# Reading a nanobody interface, side chain by side chain

Our target is a helix-turn-helix transcriptional regulator from Gluconobacter.

Target sequence: MGEALEQLLTAQEVADKLRTTPSNLYRKIKAGKFPAPIQLSIRCVRWRESDVVEWLNNLPTSVPSEADLELA

Starting nanobody, numbered sequentially along the chain: QVQLVESGGGLVQPGGSLRLSCAASGFSIAFHWMTWVRQAPGKGPEWIADIFTDGLIFRDDSTKGRFTISRDNAKNTLYLQMTSLKPEDTALYYCTAERFGGGGFRPVESYRGPGTQVTVSS

A model of the two together, with the target as the first chain:
């Protein structure tokens, strides 16, 4: 059975998909509100697409409050 | 044994400069999110700057024209270069190091130094 490679995303690619900025992603991670990247090597980080999708699937289906969306 | 040790603080006149160091032992800072924080008496902690493992730097707007974060992975040391110091910069300055597992929401390692005192007074 073959094995498909996990798609790995840069900070900018994740930010673009979520219509936000890399700064906001890092702030969310520090607040415990977004999954941290994999460190592939010194100065090279990537997100597994599956971790981002899992995060999205676990978001509440109700309308988030402004506090939930504006966390630093 | 894991340690972060800050140095370079002291008494300085307004307008002066200091370079703070945060020397790490027992782990490599290259794989940690490094942060400078300060705390003045009677106040809560105030974030100054982060340097992340991809090299990205974020700085607080109020000090970013005067304070510069950097690191030297070969010396395993984080720096804060401070210029044009003001009395309101008087505080205990400390560094933190956090390492995350990929896909994690909380750090798997979290370290903090005891800090170095900076006093800006005439």
């Amino acid at each position: 059975m073959g094995e498909a490679l996990e798609q790995l995303l840069t900070a900018q690619e994740v930010a673009d998909k979520l219509r936000t900025t890399p700064s906001n992603l890092y702030r969310k991670i520090k607040a415990g509100k977004f999954p941290a990247p994999i460190q592939l090597s010194i100065r090279c980080v990537r997100w597994r697409e599956s971790d981002v999708v899992e995060w999205l699937n676990n978001l509440p289906t109700s309308v988030p409050s402004e506090a939930d969306l504006e966390l630093a | 044994q894991v340690q972060l040790v800050e140095s370079g603080g002291g008494l300085v006149q307004p307008g002066g400069s200091l370079r703070l160091s945060c020397a790490a032992s027992g782990f490599s800072i290259a794989f940690h999110w490094m942060t400078w924080v300060r705390q003045a008496p009677g106040k809560g902690p105030e974030w100054i700057a982060d340097i992340f493992t991809d090299g990205l730097i974020f700085r607080d707007d109020s000090t970013k024209g005067r304070f510069t974060i950097s690191r030297d992975n070969a010396k395993n040391t984080l720096y804060l270069q401070m210029t044009s110091l003001k009395p309101e910069d008087t505080a205990l300055y400390y560094c933190t190091a956090e390492r995350f597992g990929g896909g994690g929401f909380r750090p798997v390692e979290s370290y903090r130094g005891p800090g170095t005192q900076v006093t800006v007074s005439s």

Every structure and binding outcome we discuss is a computer prediction, not a measurement.

## 1. L56Y/F105P

We begin with L56Y in CDR2 and F105P in CDR3, a pair expected to hurt binding badly. In the template, our best design so far, L56 rests against target Y26, while F105 lies across the target's G32–P35 loop and W55. The variant cannot be placed reliably on the target. Proline removes an aromatic ring and constrains the backbone, so we might suspect it, but either mutation could be responsible.

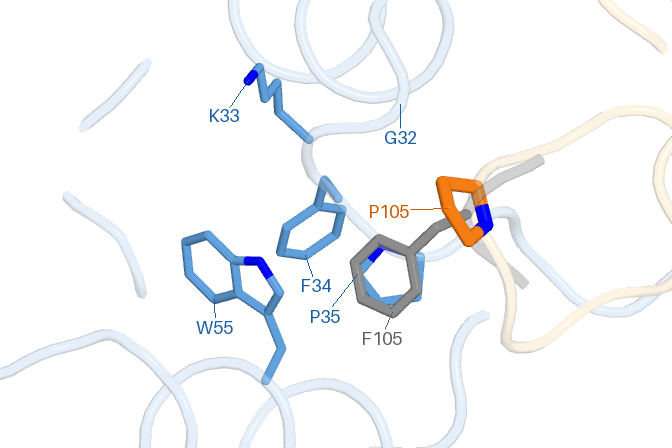
F105P beside target G32, K33, F34, P35 and W55, with the old side chain gray, the new one orange and target residues blue. Here and below, any dashes link polar atoms that lie close in one sampled model; a bond that most other predictions lack is treated as absent in the text.

## 2. F105Y

Now take F105Y alone. This is expected to help, and it becomes our template. Tyrosine gives up the contact with target G32 but stays against K33, F34, P35 and W55. Plausibly, the ring still suits this largely nonpolar patch, while its hydroxyl offers a polar edge to water.

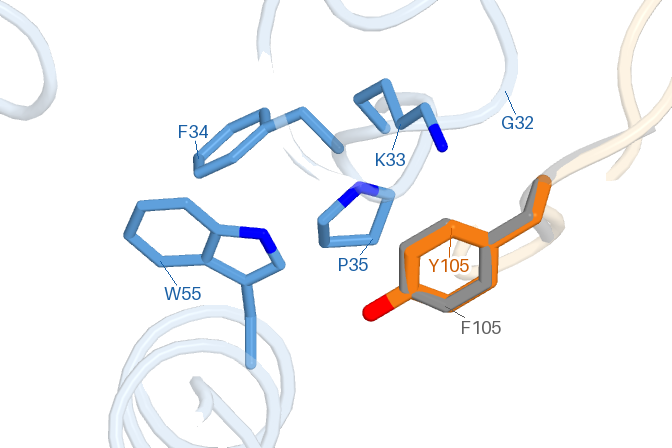
F105Y with target G32, K33, F34, P35 and W55.

## 3. D54M/G103L

With D54M/G103L, binding is expected to be hurt severely. In the template, D54 of CDR2 hydrogen-bonds to target Y26 and touches V45, and G103 of CDR3 bonds backbone to backbone with target A36. The variant has no trustworthy bound arrangement. Methionine is a poor substitute for a carboxylate, and leucine may crowd the loop, though we cannot separate those effects.

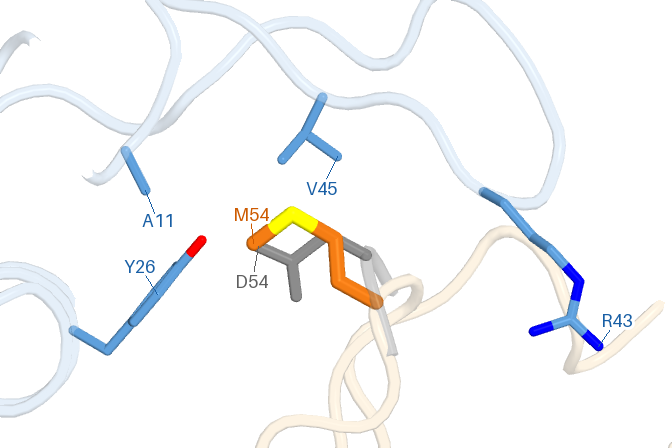
D54M with target A11, Y26, R43 and V45.

## 4. T53N/G104K

Next comes T53N/G104K, which is expected to hurt. In CDR2, asparagine keeps threonine's hydrogen bond and packing with Q39 on a target strand, but the backbone bond to target R43 disappears. In CDR3, K104 preserves glycine's backbone bond to target A36. The missing R43 bond is a possible cause, and so is the loss of a flexible glycine.

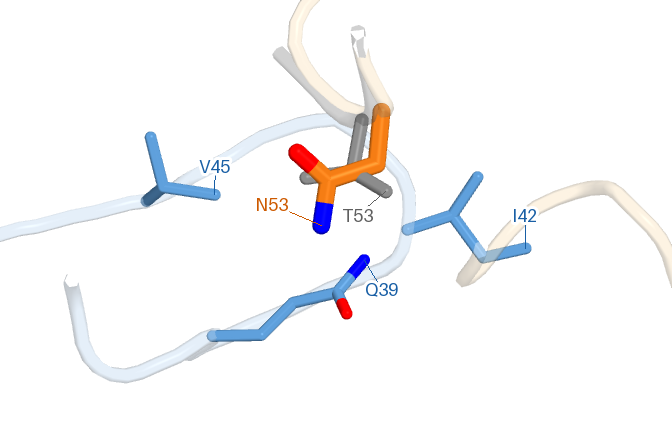
T53N with target Q39, I42 and V45.

## 5. L56M

What about L56M? It is expected neither to help nor to hurt appreciably, so we keep leucine. Both side chains lean on target Y26, which suggests that either of these similarly sized hydrophobic groups can cover that part of the ring.

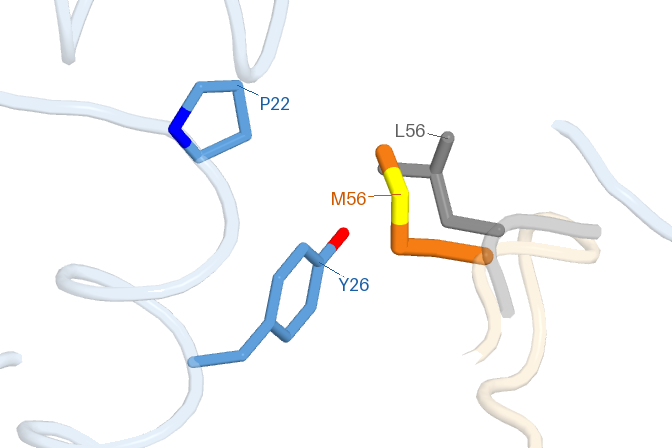
L56M with target P22 and Y26.

## 6. F58L/F100Y

F58L/F100Y changes CDR2 and CDR3 together and is expected to help, so both mutations enter the template. Position 58 faces a target helix, where phenylalanine touches S23 and Y26 and leucine touches S23 and R27. At position 100, tyrosine meets target I29 and A36 just as phenylalanine does. Leucine may fit the helix better, or the added hydroxyl may matter; this variant alone cannot tell us.

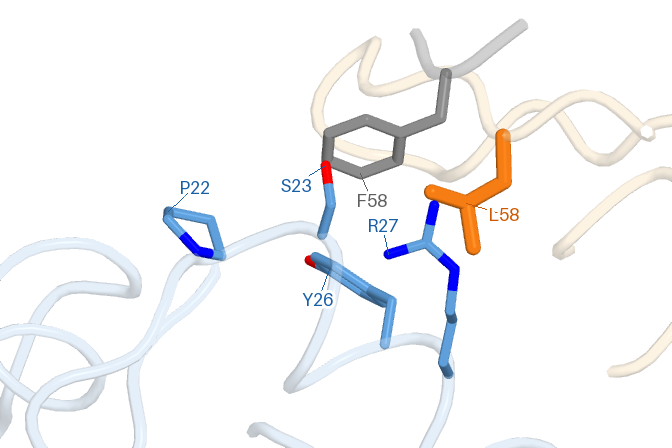
F58L with target P22, S23, Y26 and R27.

## 7. E98D/G101R

Within CDR3, we now have E98D/G101R. The pair is expected to help, and we carry both forward. Here the contacts offer no explanation. Neither acid at position 98 engages the target consistently, and position 101 only grazes target A36 and P37, before and after. An effect on loop shape or charge is conceivable, but neither mutation can claim the credit.

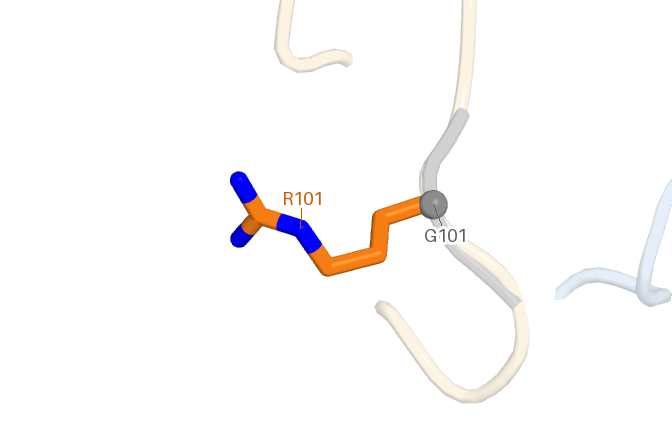
G101R, with no target residue near enough to be drawn.

## 8. G102S

One residue along, G102S is expected to hurt. Glycine merely brushes target A36, P37, I38 and D51, whereas serine settles against I38 and hydrogen-bonds to target R48. Notice that the new contacts do not account for the outcome. Perhaps the loop needs a backbone shape that glycine adopts more easily, and the added bond cannot repay that cost.

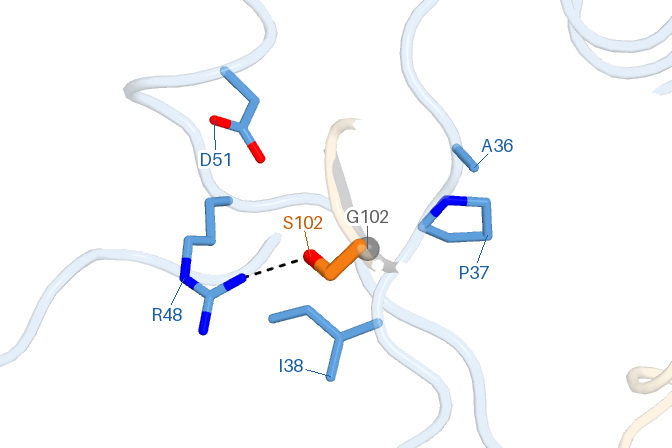
G102S with target A36, P37, I38, R48 and D51.

## 9. S28T/Y105L

Combining mutations in CDR1 and CDR3, S28T/Y105L is expected to hurt. Position 28 has no lasting target contact with either side chain. Leucine at 105 still reaches target F34 and P35 but loses K33 and W55, while elsewhere binder T35 gains a hydrogen bond to target K30. The likelier cause is that leucine covers less of the patch than a broad, flat ring.

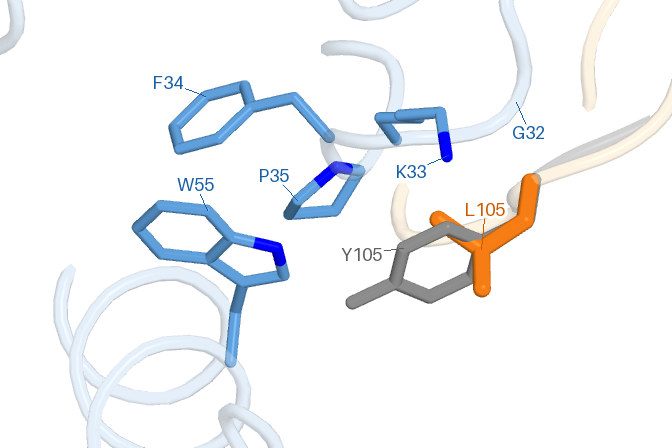
Y105L with target G32, K33, F34, P35 and W55.

## 10. F31V/Y105I

F31V/Y105I exchanges two rings for branched side chains, and it is expected to hurt a great deal. In CDR1, F31 lies against target Q39 and I42, whereas valine finds no stable contact. Isoleucine at 105 leaves tyrosine's whole patch and touches only target G32. Binder D54 also loses its packing against target Y26. Loosening separate parts of the interface at once may explain the size of the drop.

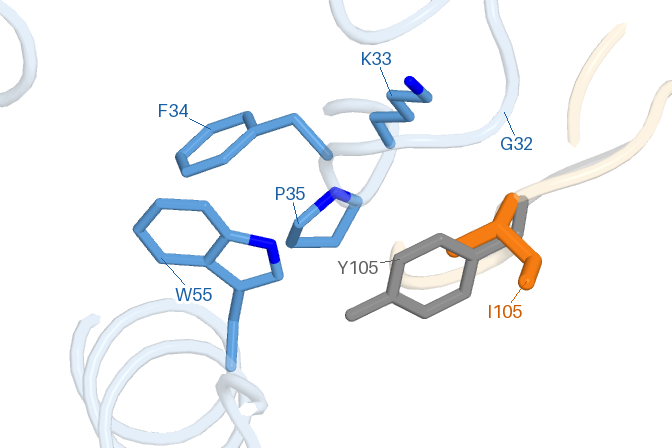
Y105I with target G32, K33, F34, P35 and W55.

## 11. W33R/D54L

Consider W33R/D54L, which is expected to hurt sharply. The template's W33, in CDR1, spans Y26, I29 and K30 on the target helix, and its D54 hydrogen-bonds to target Y26 while touching V45. No dependable complex emerges for the variant. Arginine would bring a positive charge near target K30, and leucine's side chain cannot accept a hydrogen bond, so either could be to blame.

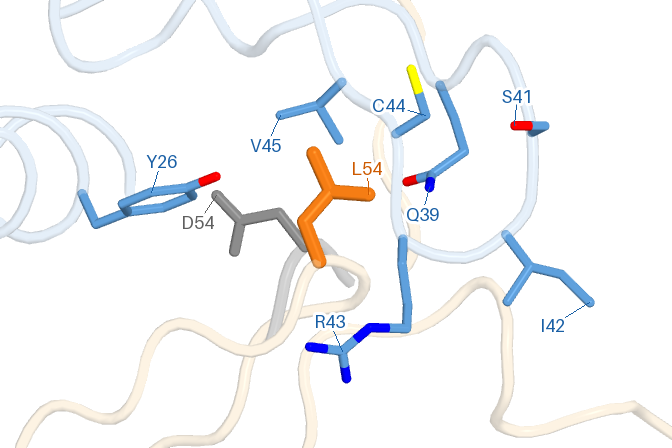
D54L, with the variant laid onto the template's pose, beside target Y26, Q39, S41, I42, R43, C44 and V45.

## 12. F52A

Trimming a CDR2 ring to a methyl group, F52A is expected to hurt binding heavily. F52 normally sits against target Y26 and K30, and with alanine the nanobody's placement becomes uncertain. This time the mutation stands alone, so we can assign the effect. Alanine probably leaves a gap beside the target's tyrosine ring and lysine chain.

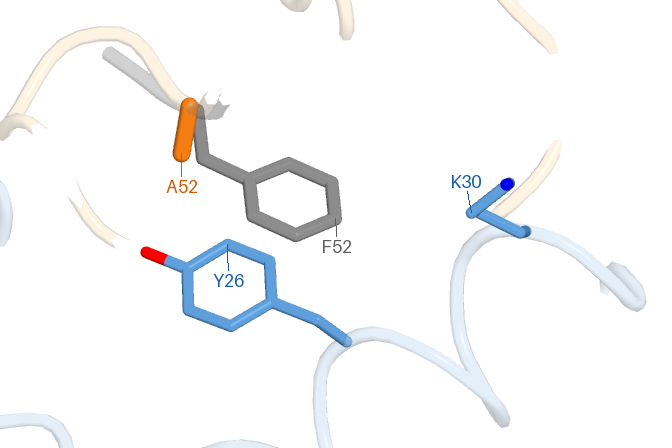
F52A, with the variant laid onto the template's pose, beside target Y26 and K30.

## 13. Y105P

We return to CDR3 with Y105P, and it is expected to hurt greatly. Proline reaches only target G32, abandoning K33, F34, P35 and W55. Lost surface and a restricted backbone may both contribute. Every variant with a nonaromatic residue here has fallen behind its template, which supports the idea that this patch prefers an aromatic ring.

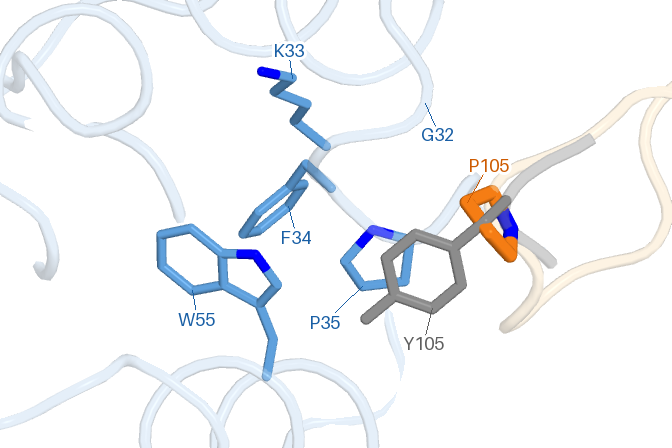
Y105P with target G32, K33, F34, P35 and W55.

## 14. G104W

And next door, G104W? That is expected to hurt. The backbone hydrogen bond to target A36 survives, so the contacts leave the result unexplained. Recall that lysine also keeps this bond in T53N/G104K. Both results fit a position that works through its backbone and benefits from glycine's freedom.

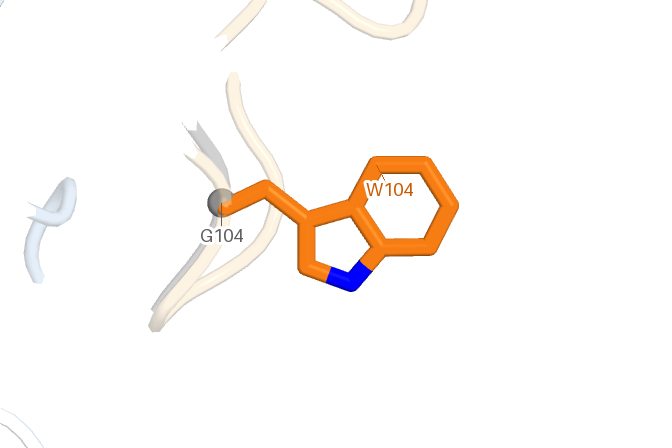
G104W, with no target residue close enough to appear.

## 15. Y100F

Y100F removes just a hydroxyl from CDR3, and binding is expected to be hurt severely. Either ring contacts target I29 and A36, and binder T35 even gains a hydrogen bond to target K30, so the contacts do not reveal why. Still, this variant isolates position 100: in the current template, the predictions strongly favor tyrosine. Its hydroxyl might help organize the loop.

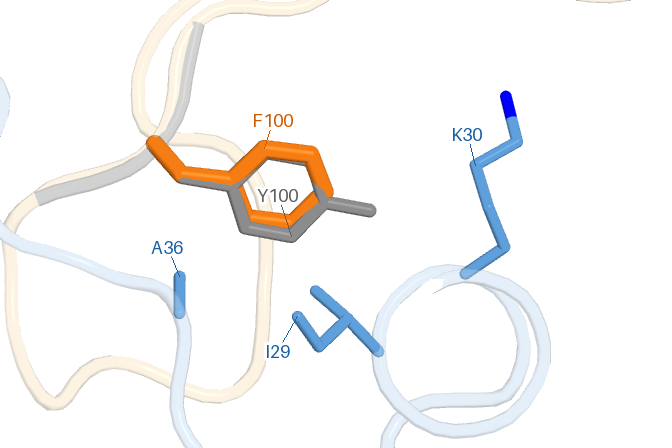
Y100F with target I29, K30 and A36.

## 16. L58F/Y100F

L58F/Y100F restores both starting phenylalanines and is expected to hurt badly. F58 touches target P22, S23 and Y26 in place of S23 and R27, while F100 stays with target I29 and A36. Binder D50 and F52 lose their packing against target K30, and binder T53 loses its backbone bond to target R43. In exchange, binder T35 bonds to K30 and F52 meets target P37. This suggests a shifted interface, but Y100F is so costly alone that we cannot judge the share of L58F.

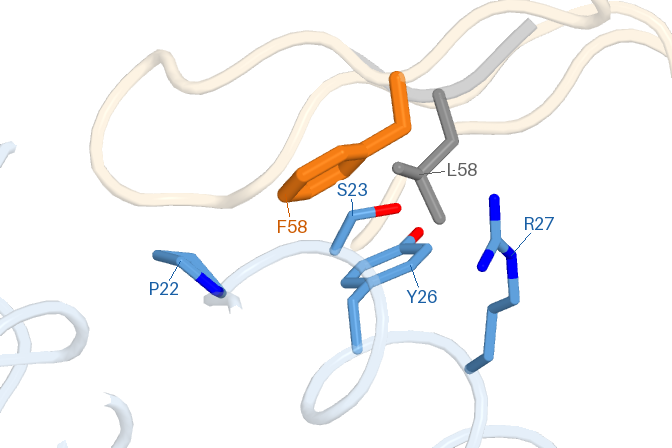
L58F with target P22, S23, Y26 and R27.

## What this target wants from a binder

Our best design carries F58L/E98D/F100Y/G101R/F105Y. It has a confidently modelled interface and is predicted to bind far better than the start.

Its sequence: QVQLVESGGGLVQPGGSLRLSCAASGFSIAFHWMTWVRQAPGKGPEWIADIFTDGLILRDDSTKGRFTISRDNAKNTLYLQMTSLKPEDTALYYCTADRYRGGGYRPVESYRGPGTQVTVSS

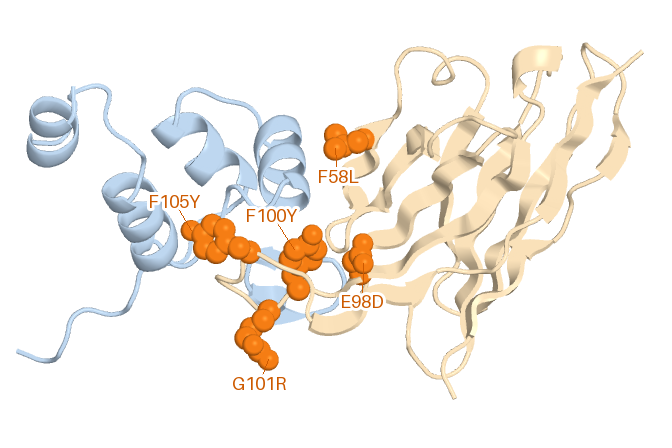
The whole final complex, with the target pale blue, the binder pale orange and side chains that differ from the start as orange spheres.

So what should you take away? Around the target's Y26 and K30, the predictions favor binder aromatics W33 and F52, alongside acids: D50 for a salt bridge to K30 and D54 for a hydrogen bond to Y26. Of these, only F52 is tested alone, and D50 is never varied. Nearby, binder position 56 accepts leucine or methionine, and the best design has leucine at 58. At target Q39, paired mutations point to keeping binder F31 and T53.

In CDR3, the predictions favor tyrosine at 100, against target I29 and A36, and tyrosine at 105, across target K33, F34, P35 and W55. D98 and R101 are favored as a pair. Positions 102 to 104 do best as glycines, with 103 and 104 offering their backbones to target A36. The predictions argue against shrinking the aromatics at 52 and 105, removing the hydroxyl at 100, or adding side chains to that glycine stretch, even when they bring a new contact.